# A helical minibinder against an Actinomadura Knr4/Smi1-like protein

The surface covered by this binder was formed mainly by two helices of its target, a Knr4/Smi1-like domain-containing protein from Actinomadura. One helix lay near each end of the chain, with loops and a little strand at the margins. All structures and binding outcomes here were computed, and none was checked by experiment.

Target sequence: MEWMWNRQVVLAALASLGDKGELGPPCRLEELLDLERRLDVRLPESYRDFVLRVGDGGAGPGHGLWPLRRSAKWADRGVYAPRYLATPFPFTARVPGERFEELDEHADYEDALTGSMIIAEIGHGAYFRMVVTGASPGRVWRDEVRGLRGALTPGLDFADWYANWLLRLGALKGTPAGRRRLV

Starting binder sequence: MPESTPEQRREHDEMAARIRELIANPKTDPDELAELLRRLVEDPNPPTSAALNAGLALFVAVHERVKAQQ

Predicted structure:
Amino acid sequence: MEWMWNRQVVLAALASLGDKGELGPPCRLEELLDLERRLDVRLPESYRDFVLRVGDGGAGPGHGLWPLRRSAKWADRGVYAPRYLATPFPFTARVPGERFEELDEHADYEDALTGSMIIAEIGHGAYFRMVVTGASPGRVWRDEVRGLRGALTPGLDFADWYANWLLRLGALKGTPAGRRRLV
Amino acid sequence: MPESTPEQRREHDEMAARIRELIANPKTDPDELAELLRRLVEDPNPPTSAALNAGLALFVAVHERVKAQQ
Repeated sequence: MEWMWNRQVVLAALASLGDKGELGPPCRLEELLDLERRLDVRLPESYRDFVLRVGDGGAGPGHGLWPLRRSAKWADRGVYAPRYLATPFPFTARVPGERFEELDEHADYEDALTGSMIIAEIGHGAYFRMVVTGASPGRVWRDEVRGLRGALTPGLDFADWYANWLLRLGALKGTPAGRRRLV
Repeated sequence: MPESTPEQRREHDEMAARIRELIANPKTDPDELAELLRRLVEDPNPPTSAALNAGLALFVAVHERVKAQQ
């Protein structure tokens, strides 16, 4: 089944967060196409559909979704710019923190994370990072490499990652029926 | 996080189909729908995309039917 976002479903789930449940307006298609053309990428389908039909930046896991323009700008890395996003992400499985312990601080570890972009902050120097180009486009990784220790850990596809967060948010808040005891 | 087994994935796909059948009936008890939502969320294994999609539709159905009772 192809993921098709429903804006009303997302907004209903977010309503319990009040002002923190807001999303920026959806991207205009022409602007998204121009960005894809300039960066020579196709954004992962579930994320692309989300930013076109639901919203761009705002409520989401961690400290919230970055707007697409911020994520794309942050991915504009020196050696590979503008090719950073178009160059495949090289990992498919968890990368232990010791893999990054020998990097010179001036050899930015993020230069090795081509084909991906930050879409949200976890906090304390950690990020949710989505693969744009690679074996699994749309896969959201936990990027906890910052500092000298941590790991780079694969997670869910964007759609599953956001939907799971929404469902768990809804379950924590509960519906009146869902919170009532059946006994 | 270990990936779901083929059996676990099949079970989640079957749950998605059941959810959609129950939502299609407007008379399904919203408490039954809420229980299915709870089971989906509390499953420690990552749900399939079909189960998550059905789960969002289920969330809406529970919300709308509880609202309609008021």

The 70-residue binder initially laid its third helix across the site. Its Ser49 hydrogen-bonded to target Asp160, its Leu52 and Leu56 rested around target Ala163, and its Phe59 reached target Ala13 and Gly170. Val41 contributed from the binder's second helix. Each design was made from, and compared with, the best one so far, which I call the working design.

## Along the third helix

Lysine in place of binder Ala50 was predicted to have essentially no effect on binding. Neither side chain kept a steady contact with the target, so the new charge had no evident partner. Binder Leu37 picked up a contact with target Leu167, with no clear benefit, and the starting sequence remained the working design.

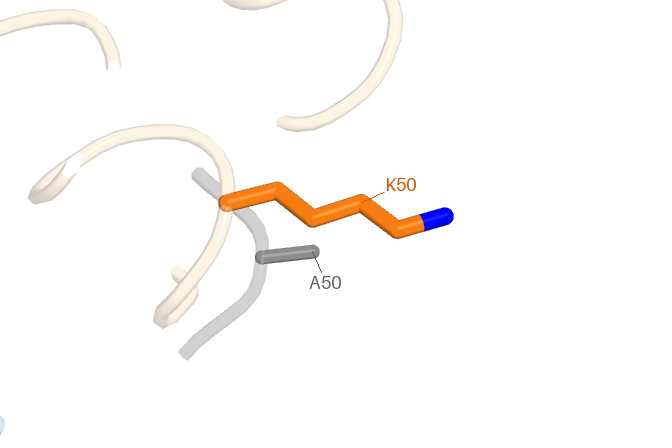
Lysine in place of Ala50, with no target residue near enough to draw; close-ups show the old side chain in gray, the new one in orange and target residues in blue. The close-ups each come from a single predicted structure, whose polar contacts are dashed; the discussion ignores those that don't recur across predictions.

The design with serine in place of Asn53 and glutamate in place of Gly55 was predicted to bind worse. Asn53 had rested against target Trp3, Gly55 had just grazed target Leu167, and the variant could not be placed reliably. Serine may have been too short to reach the tryptophan, or glutamate may have pushed a charge against a greasy leucine. The two effects could not be separated, and neither mutation was kept.

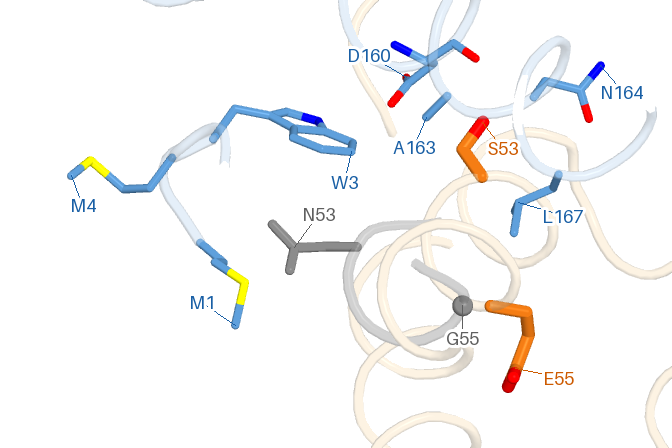
Serine in place of Asn53 and glutamate in place of Gly55, overlaid on the earlier pose near target Trp3, Met4 and Leu167.

With tyrosine in place of Arg20 and aspartate in place of His63, the target was predicted to be bound far better than by the working design. Position 20, in the binder's first helix, had no steady target contact before or after. His63 had none either, but Asp63 lay against target Ser16 and hydrogen-bonded to it, a natural pairing for a short carboxylate and a serine.

The binder also shifted. Its Leu37 met target Ala171, its Pro47 met target Leu156, and its Phe59 reached target Ser16. Meanwhile, binder Leu52 and Asn53 left target Trp3, and binder Val60 left target Val9. The new hydrogen bond was a plausible cause of the gain, although a contribution from the tyrosine could not be excluded. Both mutations went into the working design.

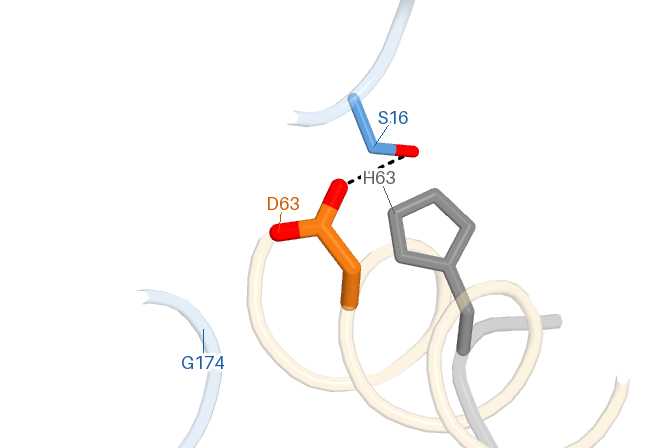
Aspartate in place of His63, with target Ser16 and Gly174.

## The margins of the interface

As for glutamine in place of Val66, the binder ended up with far worse predicted binding. Valine had only brushed target Pro176, and glutamine found no steady partner. The larger losses were elsewhere: binder Pro47 left target Leu156, binder Phe59 left target Leu17, and Asp63 lost its hydrogen bond to target Ser16. The small nonpolar valine may have helped seat this end of the helix, though so faint a contact hardly explained the size of the drop. Valine stayed.

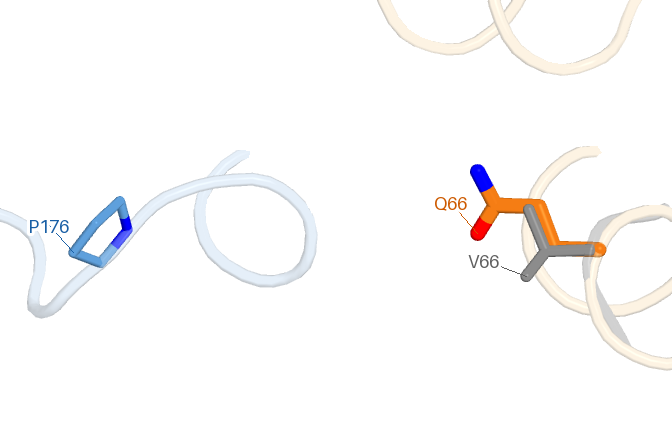
Glutamine in place of Val66, beside target Pro176.

Lysine in place of Ala50, now on the working design containing Tyr20 and Asp63, was predicted to be strongly unfavorable. Position 50 again made no steady target contact. Binder Leu52 and Asn53 returned to target Trp3, while the Pro47 contact with target Leu156, the Phe59 contact with target Leu17 and the hydrogen bond to target Ser16 disappeared. This suggested that lysine was compatible with the original arrangement but unsettled the newer one. The mutation was dropped, a reminder that tolerance in one background need not carry over to another.

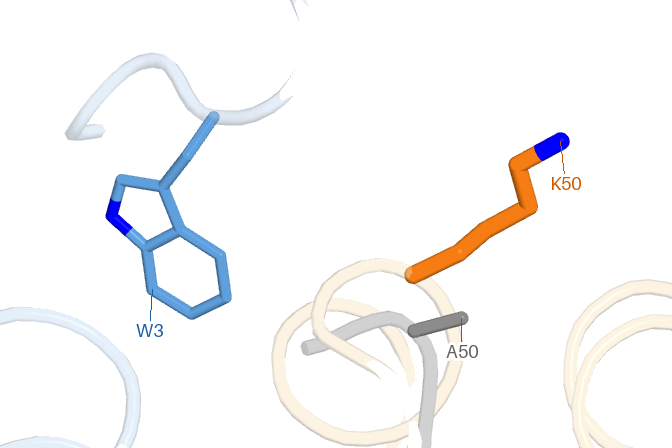
Lysine in place of Ala50, with target Trp3.

The design with glutamine in place of Glu64 was predicted to bind better. Neither residue touched the target steadily, so the contacts did not explain the gain. Removing a negative charge next to binder Asp63 might have eased local repulsion while preserving side-chain size, but that was only an inference. Gln64 joined the working design.

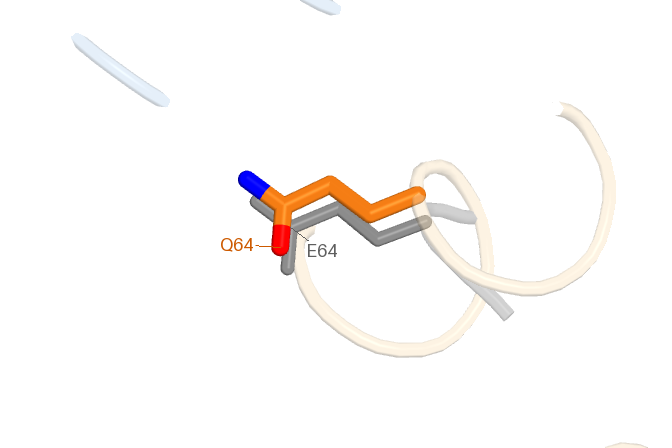
Glutamine in place of Glu64, with no target residue close enough to draw.

## Facing the target's C-terminal helix and Ser16

With leucine in place of Val41, the target was expected to be bound worse than by the working design. Like valine, leucine touched target Leu167, Arg168 and Ala171 and kept a backbone hydrogen bond to Arg168. However, the binder moved, separating its Leu37 from target Ala171, its Leu52 from target Ala163 and its Leu56 from target Val9. The longer side chain apparently preserved its own contacts at its neighbors' expense, and it was not kept.

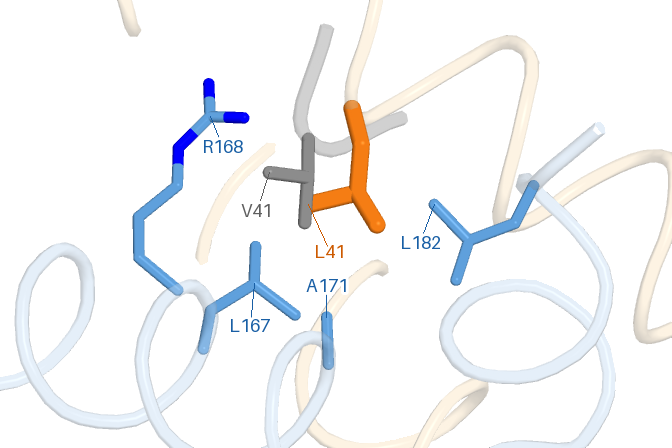
Leucine in place of Val41, among target Leu167, Arg168, Ala171 and Leu182.

As for isoleucine in place of Ser49, predicted binding came out far worse. Serine had nestled against target Met4 and hydrogen-bonded to target Asp160, whereas the variant had no trustworthy placement. Isoleucine lacks a hydroxyl and probably crowded the aspartate with a branched hydrocarbon. Serine was retained.

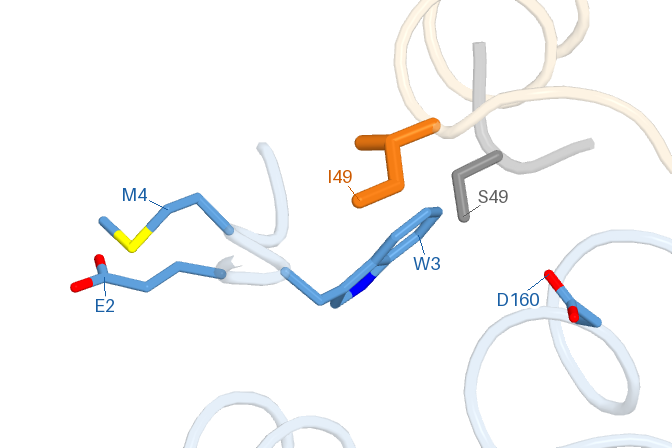
Isoleucine in place of Ser49, near target Trp3, Met4 and Asp160.

Asparagine in place of Leu52 was strongly unfavorable in the prediction, and no dependable complex emerged. Leucine had covered target Ala163 between Asp160 and Asn164. Those polar neighbors might seem to invite an amide, but the position more likely needed a nonpolar side chain lying against the helix surface, where burying asparagine would cost it its water. Leucine stayed.

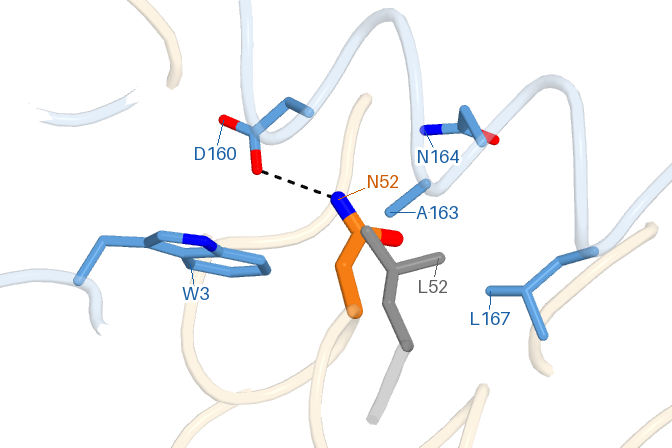
Asparagine in place of Leu52, near target Asp160, Ala163 and Asn164.

The design with serine in place of Asp63 was predicted to bind far worse. Aspartate had touched and hydrogen-bonded to target Ser16, and without it the binder's position became uncertain. Serine can form hydrogen bonds too, but it presumably lacked the reach or charge for this one. This single mutation supported a real role for Asp63 in the modelled interface, and the aspartate was kept.

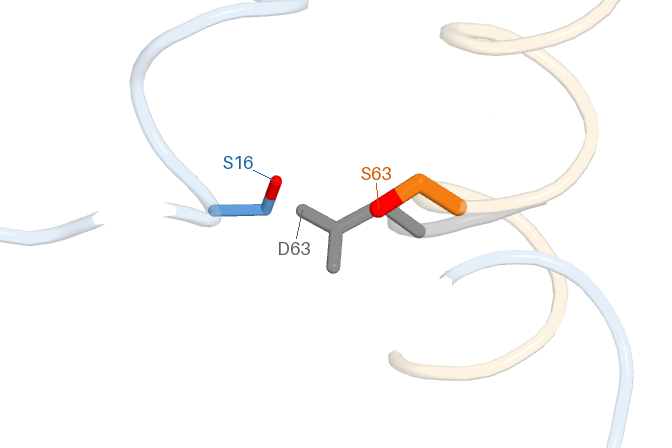
Serine in place of Asp63, opposite target Ser16.

With tyrosine in place of Val41, the target was expected to be bound far worse than by the working design. The model offered no reliable arrangement to replace valine's fit against target Leu167, Arg168 and Ala171. Together with the leucine result, this suggested a tight space that tolerated extra bulk poorly, especially a rigid ring. Valine remained.

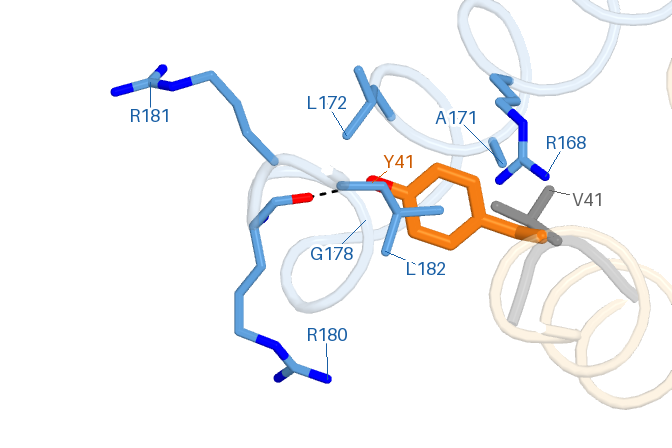
Tyrosine in place of Val41, with target Arg168, Ala171, Leu172 and Leu182 among the surrounding residues.

## Facing the target's N-terminal segment

As for methionine in place of Asn53 together with glutamine in place of Phe59, the binder ended up far worse in the prediction and could not be positioned with confidence. In the working design, Asn53 hydrogen-bonded to the backbone of target Met4, a bond that a methionine side chain could not reproduce. Phe59 spanned target Ala13, Ser16, Leu17 and Gly170, a largely nonpolar patch that seemed ill suited to glutamine. Either change could have been responsible, and both were discarded.

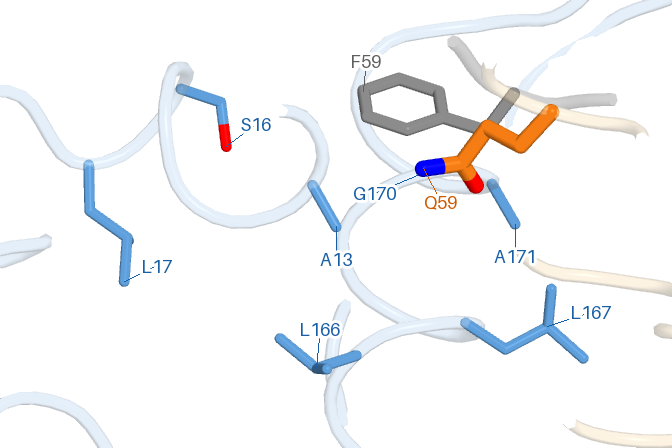
Glutamine in place of Phe59, with target Ala13, Ser16, Leu17 and Gly170 among its neighbors.

Tryptophan in place of Glu42, combined with asparagine in place of Ser49, was predicted to be strongly unfavorable. Glu42 had no steady target contact, Ser49 had engaged target Met4 and Asp160, and the variant lacked a credible binding geometry. Asparagine, although polar, may have been too large for serine's spot, which would agree with the isoleucine result. The tryptophan could also have been at fault, and neither mutation was carried forward.

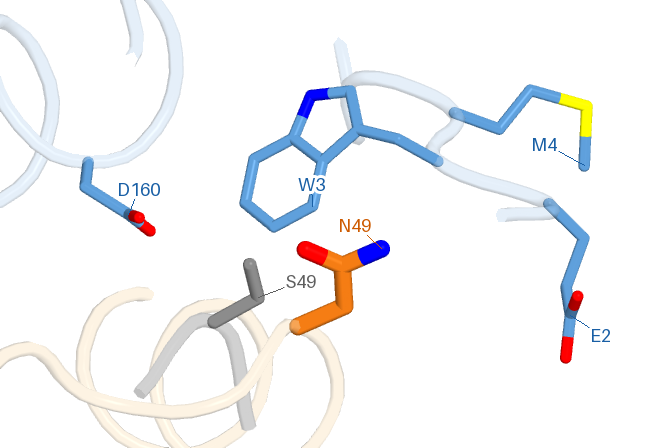
Asparagine in place of Ser49, near target Trp3, Met4 and Asp160.

The design with leucine in place of both Phe59 and Val60 was predicted to bind far worse. Leu59 kept only target Gly170 from the patch that the ring had covered, and Leu60 touched target Val9 where valine had touched target Ala12 and Ala13. The binder shifted, and its Asp63 lost contact with target Ser16 altogether. Nonpolar character alone was apparently not enough, though the blame could not be pinned on either leucine. The working design was unchanged.

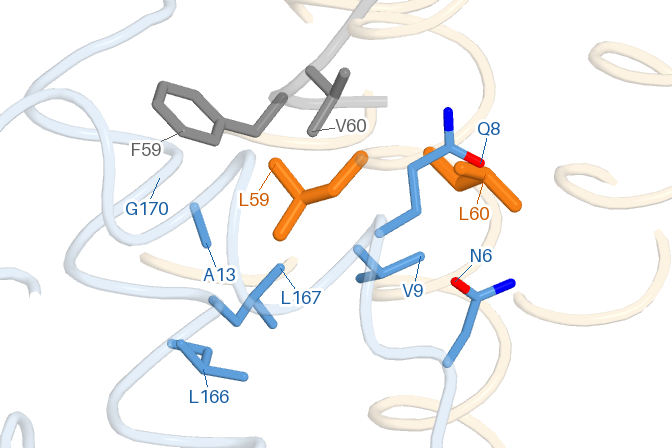
Leucine in place of both Phe59 and Val60, with target Val9, Ala13 and Gly170 among the nearby residues.

With phenylalanine in place of Ala50, the target was predicted to be bound far worse than by the working design. Alanine had only skimmed target Met4, and the variant yielded no reliable complex. The contacts gave no clear explanation, but both large residues tried here fared badly once Tyr20 and Asp63 were present, hinting that the newer arrangement preferred a small one. Alanine was kept.

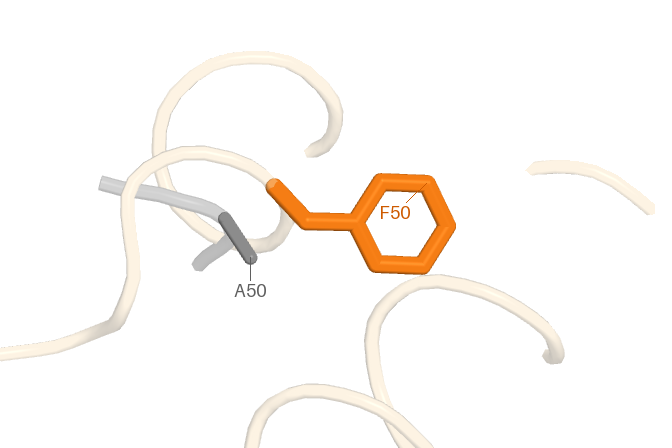
Phenylalanine in place of Ala50, with no target residue within drawing range.

## The whole interface

The best design overall carried tyrosine in place of Arg20, aspartate in place of His63 and glutamine in place of Glu64. It had a confidently modelled interface and was predicted to bind far better than the starting binder.

Final binder sequence: MPESTPEQRREHDEMAARIYELIANPKTDPDELAELLRRLVEDPNPPTSAALNAGLALFVAVDQRVKAQQ

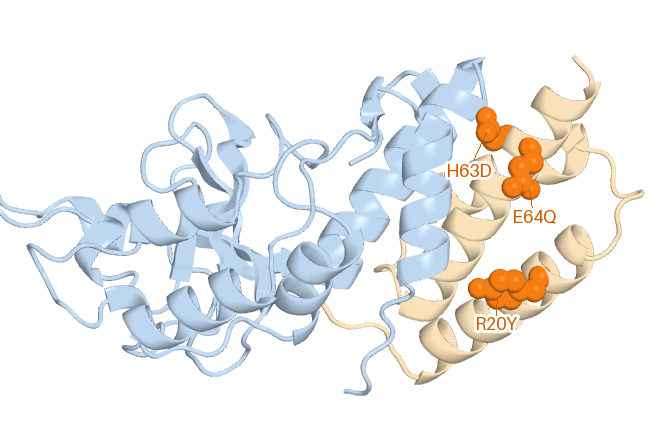
The final complex, with the target in pale blue, the binder in pale orange and the side chains that differ from the start as orange spheres.

The predictions favored a closely fitted nonpolar core: compact Val41 against target Leu167, Arg168 and Ala171, Leu52 over target Ala163, and probably the broad ring of Phe59 between the target's helices, with Val60 beside it. Binder Leu37, Leu40, Pro47 and Leu56 added nonpolar contacts, and the backbone of binder Met1 hydrogen-bonded to that of target Pro154, but these positions were never varied.

Around that core, the predictions favored short polar side chains with specific partners: Ser49 for target Asp160, Asp63 for target Ser16 and, less certainly, Asn53 for the backbone of target Met4. At the binder's margins, they preferred Ala50, Val66 and a neutral Gln64. They argued against extra bulk at binder positions 41, 49 and 50, a polar residue at 52, and changes that pulled Asp63 away from target Ser16.